Target, a DUF2218 domain-containing protein from Moraxellaceae: MSVSTLQLSTEDAARIIKRLANHWRHKMTVSEQPQGTVFEFSPTATATLASDENTLKATLVIADEDADSAHEQQLKLQQVILSHINRMAGVDFDAQWQN

Starting nanobody (VHH): QWQLVESGGGLVQAGGSLRLSCTASGFTIRYLLMAWYRQTAGNEREWVAFIITETTIRYAKSVKGRFTISRDNAKNTVYLQMNSLKPEDTAVYYCATLDLRRSPTPDFHWGQGTPVTVSS

In silico complex, binder last:
């Protein structure tokens, strides 16, 4: 299992997450919970997006035991998540995933 | 003064069952990612299962269909029900947690482990 995180400075985190939830709920299971919104991208890939006053945090968990497959999923989904955050926010955040 | 304490390990014959418990003190597990890992001598810890919500649960391929993770928030406890045990399930089992909201890096907090031996 691999875990990676992304943290952004924004006062719009809750709105961005809500827009992502509305966008993705027709394609995957999306669960809105007190700890954050959980996006089940696949049987092996789950992301949780959480907000506070000044930050958006994304946590990506890849539960695939094939190391090459897990790495490919991680890189792909890290880019997908950040690009969709940027689109929903209308700005391009300068942020990097931490593995 | 937070702690995770695993219990329920022991010796069991192949095909048998055990239920592991992990009780937290000093913090509340309700909204955390809770996971089980296991470790054999000379090897790195191997992921077994995690739970984020009652419906967001994942298992390693080697245990899927045999193990069940669950959480009792009122008791501040996470469980691992282990059925159809095999000798390769022999390991020290660790409970772990990750705060999805606070850590800027993915650092787990670990229990001290409970040993499980499955004899053939």
């Amino acid at each position: 299992m691999s875990v990676s995180t992304l943290q952004l400075s924004t006062e719009d985190a809750a709105r961005i997450i809500k827009r992502l939830a509305n966008h993705w709920r027709h394609k995957m299971t999306v669960s809105e919970q007190p700890q954050g919104t959980v996006f089940e991208f696949s049987p092996t890939a789950t992301a949780t997006l959480a907000s506070d006053e000044n930050t958006l945090k994304a946590t990506l968990v890849i539960a695939d035991e094939d190391a090459d497959s897990a790495h490919e999923q991680q890189l792909k989904l890290q880019q997908v998540i950040l690009s969709h955050i940027n689109r929903m926010a209308g700005v391009d955040f300068d942020a990097q995933w931490q593995n | 003064q937070w702690q995770l304490v695993e219990s329920g390990g022991g010796l069991v014959q192949a095909g048998g069952s055990l239920r592991l418990s992990c009780t937290a003190s000093g913090f509340t597990i309700r909204y955390l990612l809770m996971a089980w890992y296991r470790q054999t001598a000379g090897n790195e810890r191997e992921w077994v299962a995690f739970i984020i919500t009652e419906t967001t649960i994942r298992y390693a391929k080697s245990v899927k269909g045999r193990f069940t993770i669950s959480r009792d928030n009122a008791k501040n406890t996470v469980y691992l029900q282990m059925n159809s045990l095999k000798p390769e399930d022999t390991a020290v089992y660790y409970c772990a947690t990750l705060d999805l909201r606070r850590s800027p890096t993915p650092d787990f907090h670990w229990g001290q482990g409970t040993p499980v031996t499955v004899s053939s």

The site was a face of target strands, including Val3, Thr5, Glu40, Thr48, Lys57 and Val61, bordered by loop residues such as Met1, Pro34 and Gln35. Numbering is sequential along each chain, with no antibody scheme. The structures were modelled, and every effect on binding is a computational judgment of the interface, not a measurement. Each trial was compared with its parent, the best design up to that point.

Trial 1 made D99G and P104N in CDR3. Asp99 had grazed target Lys57, and the Pro104 backbone had hydrogen-bonded to target Thr5. The result was a large predicted loss. Asn104 kept that bond, but Leu100 and Arg101 lost their target contacts, perhaps because adding a glycine and removing a proline loosened the loop.

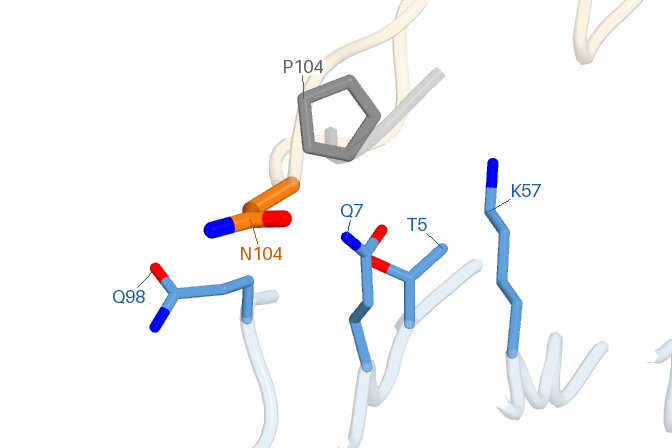
P104N, with the old side chain gray, the new one orange, and target Thr5, Gln7, Lys57 and Gln98 blue. The close-ups each come from a single predicted structure, whose polar contacts are dashed; the description keeps to bonds found in a majority of the models.

Trial 2, R101L, replaced a CDR3 arginine that hydrogen-bonded to the backbone of target Ser51. It was predicted to destabilize the complex. Leucine rested on target Ala50 and made a backbone bond to target Lys57, apparently a poor trade for a long side chain that can donate hydrogen bonds.

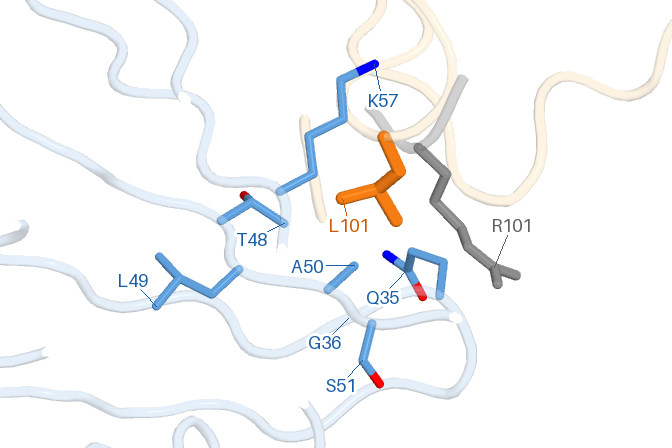
R101L near target Gln35, Ala50, Ser51 and Lys57.

Trial 3 combined P106G and F108L in CDR3, where Pro106 lay against target Val3 and Thr5, and Phe108 against target Met1 and Val3. A large predicted loss followed. The binder could not be placed reliably, so there were no new contacts to interpret.

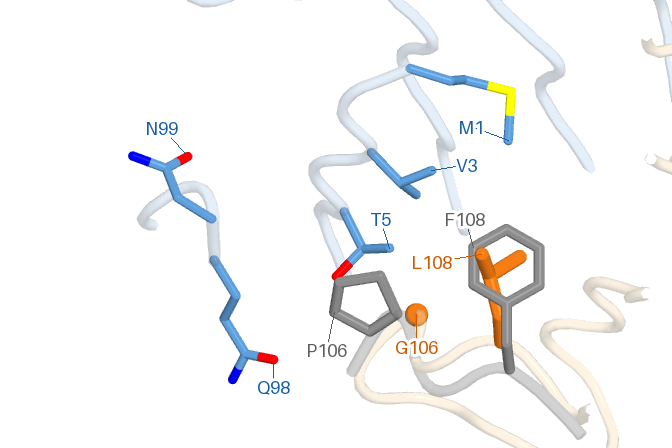
P106G and F108L with target Met1, Val3 and Thr5.

Trial 4, R30I, changed a CDR1 arginine with no lasting target contact. This was a predicted gain and became the parent. Ile30 packed against target Pro34, whose nonpolar ring probably suits a compact hydrophobic partner better than a mobile charge. CDR3 contacts also shifted, with Leu100 reaching target Gln35.

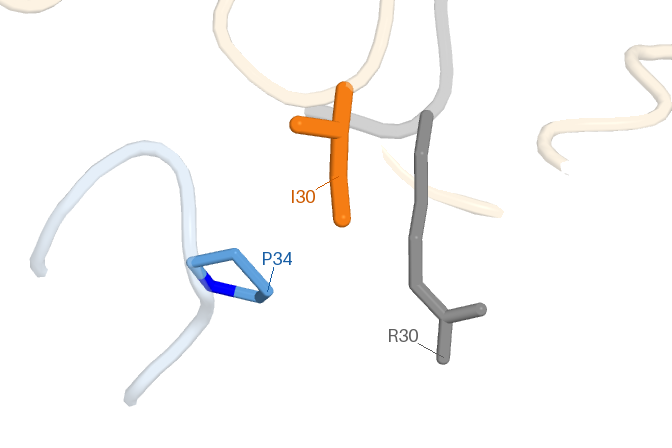
R30I beside target Pro34.

Trial 5 was I52W in CDR2, where the Ile52 backbone bonded to target Gln35. It was predicted to destabilize the complex strongly. Tryptophan spread over target Thr46, Thr48, Thr59 and Val61, but the backbone bond disappeared and Ile30 left target Pro34. The bulky ring likely pushed the binder off that target loop.

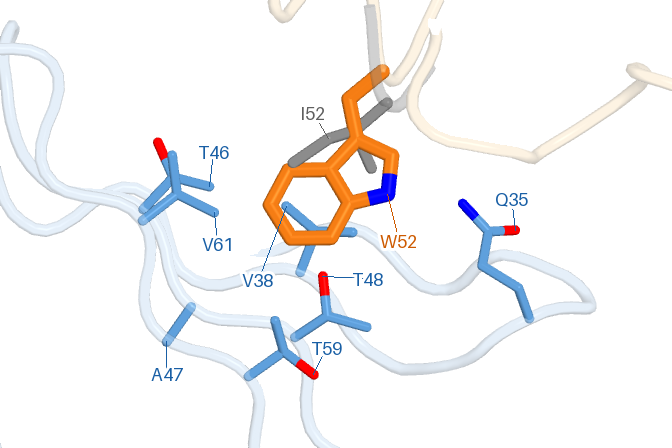
I52W among target Gln35, Thr46, Thr48, Thr59 and Val61.

Trial 6, T53V, swapped a hydroxyl for a methyl on a CDR2 residue touching target Gln33. It came out as a predicted loss. Valine added target Gln35 and Val38, yet Ile30 and Tyr31 both lost target Pro34, and Ile52 lost its backbone bond. The extra local packing seems to have cost its neighbours their fit.

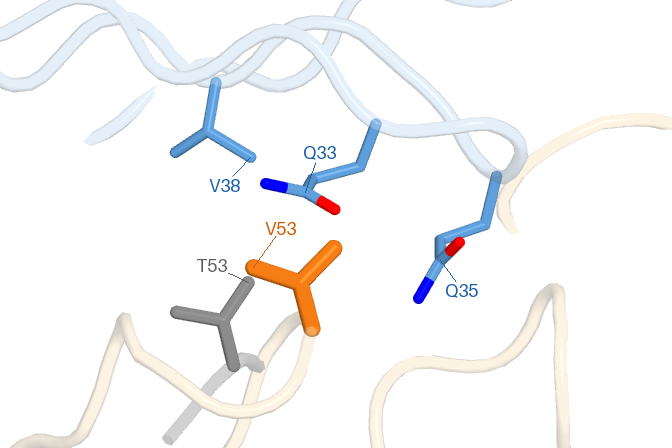
T53V with target Gln33, Gln35 and Val38.

Trial 7 was R58L in CDR2. Arg58 formed a salt bridge with target Glu40, bonded to the backbone of target Pro43 and touched target Ala63. The predicted loss was large. Leucine kept only the alanine contact, and Thr56 also lost its bond to target Glu40. This spot probably needs the charge and hydrogen-bond donors that leucine lacks.

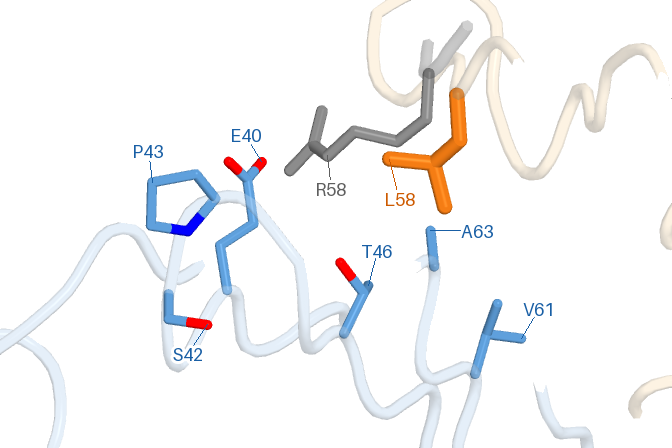
R58L with target Glu40, Pro43 and Ala63.

Trial 8 paired T56V in CDR2 with D107N in CDR3. Thr56 hydrogen-bonded to target Glu40, while Asp107 had no persistent partner. Predicted binding was essentially unchanged, so the parent stayed. Val56 packed against target Glu40 and Thr46, Leu33 met target Val61, and Asn107 remained unengaged. The added packing may have offset the lost bond.

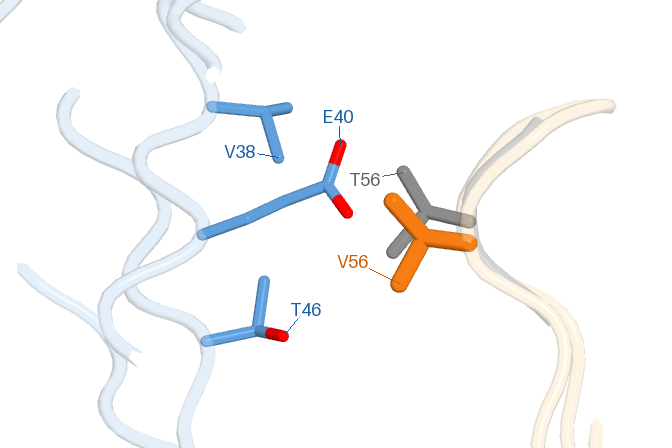
T56V near target Val38, Glu40 and Thr46.

Trial 9 made L100S and R101P in CDR3. Leu100 had covered target Gln35, Thr48 and Thr59, and Arg101 had leaned on target Gln35 and Ala50. The pair was predicted to destabilize the complex considerably. Both new residues made only backbone bonds to target Lys57, and Ile30 came off target Pro34. Serine and proline were probably too short to fill the space.

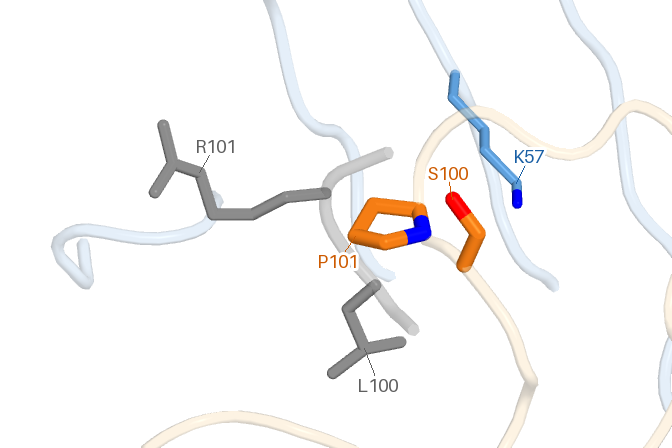
L100S and R101P by target Lys57, with the old binder overlaid on the new pose.

Trial 10 combined I30S with Y59H in CDR2. Ile30 sat on target Pro34, and Tyr59 just brushed target Glu65. This gave a large predicted loss. Ser30 only skimmed target Gln35, and His59 held no contact. Losing the hydrophobic partner for the proline is the likelier cause, though the changes were not separated.

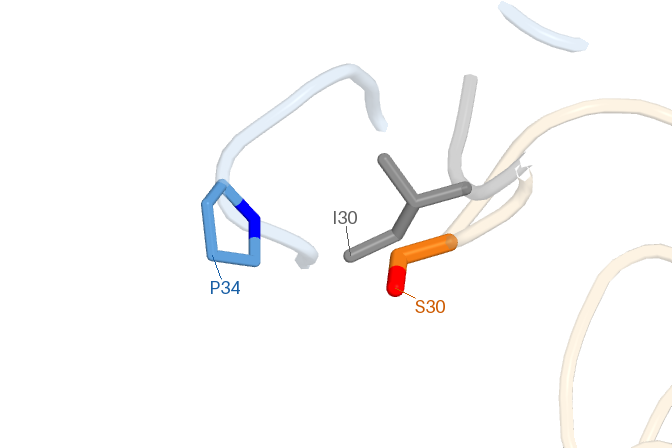
I30S beside target Pro34.

Trial 11 made I52V and Y59F, at the residues that bonded to target Gln35 and grazed target Glu65, respectively. The outcome was a predicted loss. Both contacts survived and only Phe108 lost its hold on target Met1, so the contacts explain little.

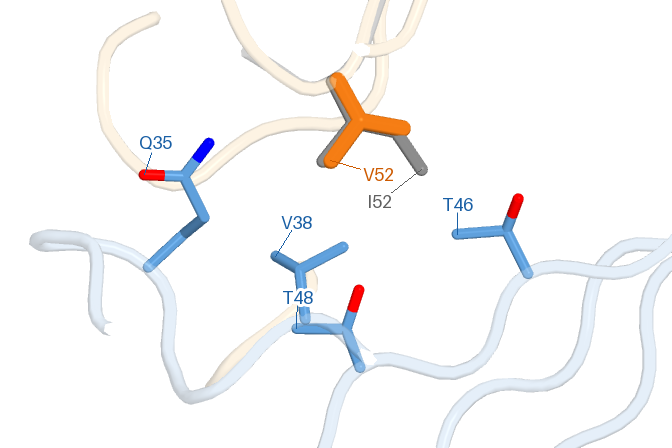
I52V with target Gln35, Val38, Thr46 and Thr48.

Trial 12 joined T56V and F108L. Thr56 bonded to target Glu40, and Phe108 lay on target Met1 and Val3. The pair was predicted to stabilize the complex, and both were carried forward. Val56 again packed against target Glu40 and Thr46, while Leu108 scarcely reached target Met1. Leu33, Ile52 and Arg101 gained contacts with target Val61, Thr46 and the Pro34 backbone, respectively. Since T56V was neutral alongside D107N, the smaller residue at 108 may have let the binder settle, but neither change was tested alone.

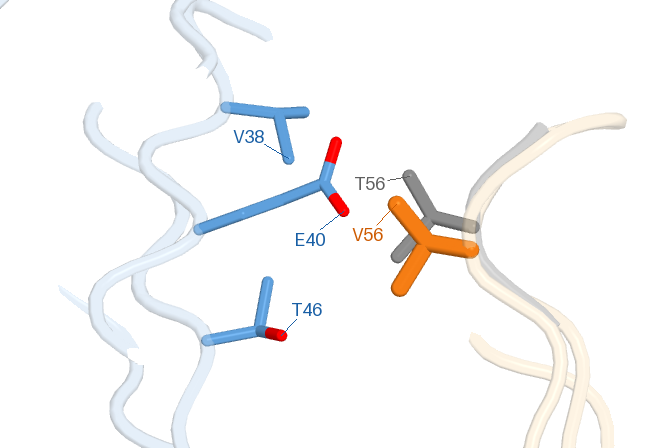
T56V with target Val38, Glu40 and Thr46.

Trial 13 made S103R and P106A in CDR3. The Ser103 backbone bonded to target Lys57, and Pro106 nestled among target Val3, Ser4, Thr5, Gln98 and Asn99. A large predicted loss resulted. Arg103 kept the bond, but Ala106 reached only target Val3. Lost proline packing would also fit trial 3, although an arginine near the target lysine could have added repulsion.

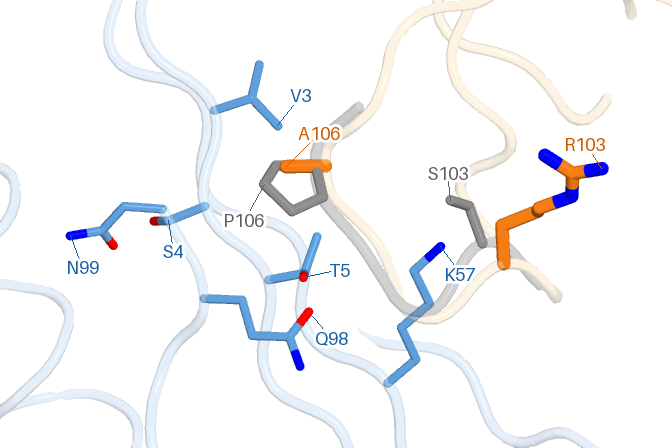
S103R and P106A with target Val3, Thr5, Lys57, Gln98 and Asn99.

Trial 14 combined I52F and R101L. Ile52 bonded to target Gln35 and touched target Thr46, while Arg101 bonded to the target Pro34 backbone and lay along target Gln35. Together they were predicted to destabilize the complex sharply. Phe52 packed against target Gln35, Val38 and Thr48, and the Leu101 backbone bonded to target Lys57, but both original hydrogen bonds vanished. Ile30 again left target Pro34, suggesting the same crowding as with tryptophan, on top of a change already unfavorable in trial 2.

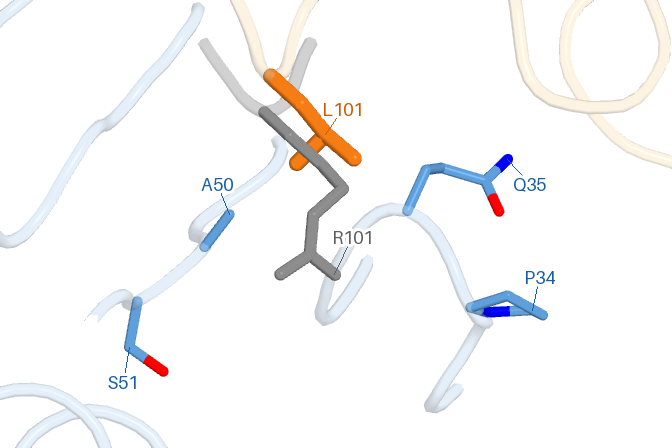
R101L near target Pro34, Gln35, Ala50 and Ser51.

Trial 15 made L32H in CDR1 and I57K in CDR2, where neither old residue consistently touched the target. It brought a predicted gain and became the parent. The new residues made no steady contact either, and Ile52 lost target Thr46, so the contacts do not account for the result.

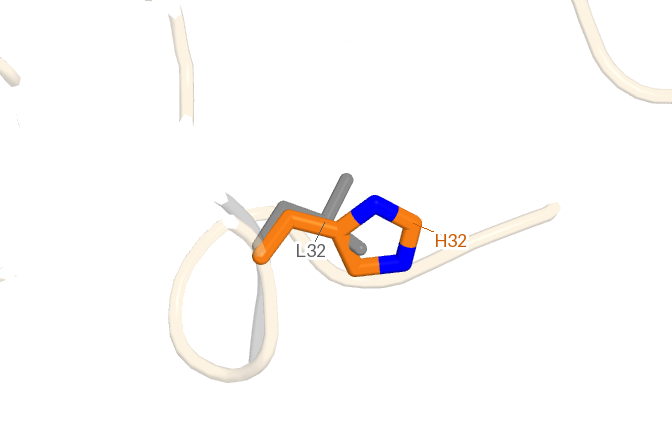
L32H, with no target residue close enough to draw.

Trial 16 applied K57L and D107N to two binder residues without stable target partners. Predicted binding stayed about level, and neither was kept. Both remained out of contact, which suggests that lysine at binder position 57 was not essential.

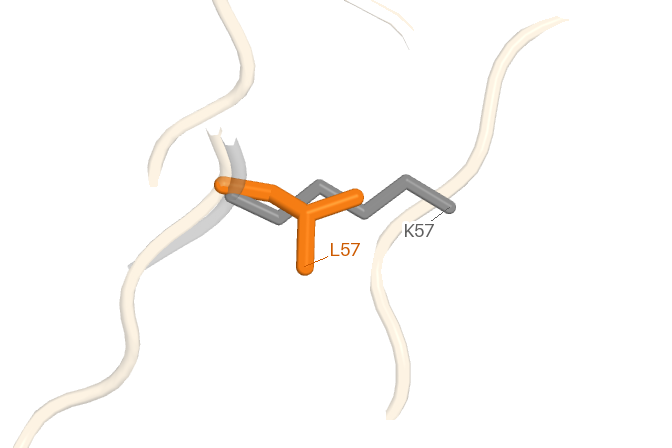
K57L on the binder, with no target residue close enough to draw.

The best design came from trial 15. It carried R30I, L32H, T56V, I57K and F108L, for a large predicted gain over the start and a confidently modelled interface.

Final sequence: QWQLVESGGGLVQAGGSLRLSCTASGFTIIYHLMAWYRQTAGNEREWVAFIITETVKRYAKSVKGRFTISRDNAKNTVYLQMNSLKPEDTAVYYCATLDLRRSPTPDLHWGQGTPVTVSS

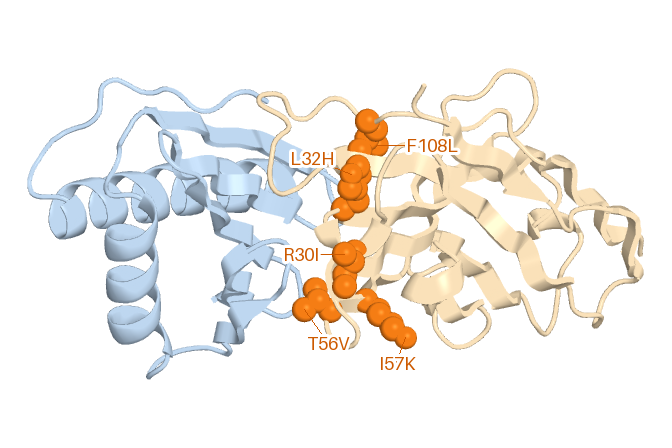
The final complex, with the target pale blue, the binder pale orange and side chains differing from the start as orange spheres.

Against this target, the predictions favored a hydrophobic residue at binder position 30 for target Pro34, Ile52 and Thr53 beside the same target loop, and Arg58 for target Glu40. In CDR3 they favored Leu100 over target Thr48 and Thr59, Arg101 for hydrogen bonds to the target backbone, and Pro106 against target Val3 and Thr5. Val56 and Leu108 were favored as a pair. The binder's aromatic Tyr37, Trp47 and Phe50 surrounded target Met1 but were never varied. The predictions argued against aromatic bulk at 52, leucine in place of Arg58 or Arg101, and combinations that removed CDR3 prolines. Extra contacts were not favored when they cost the binder its hold on target Pro34 and Gln35.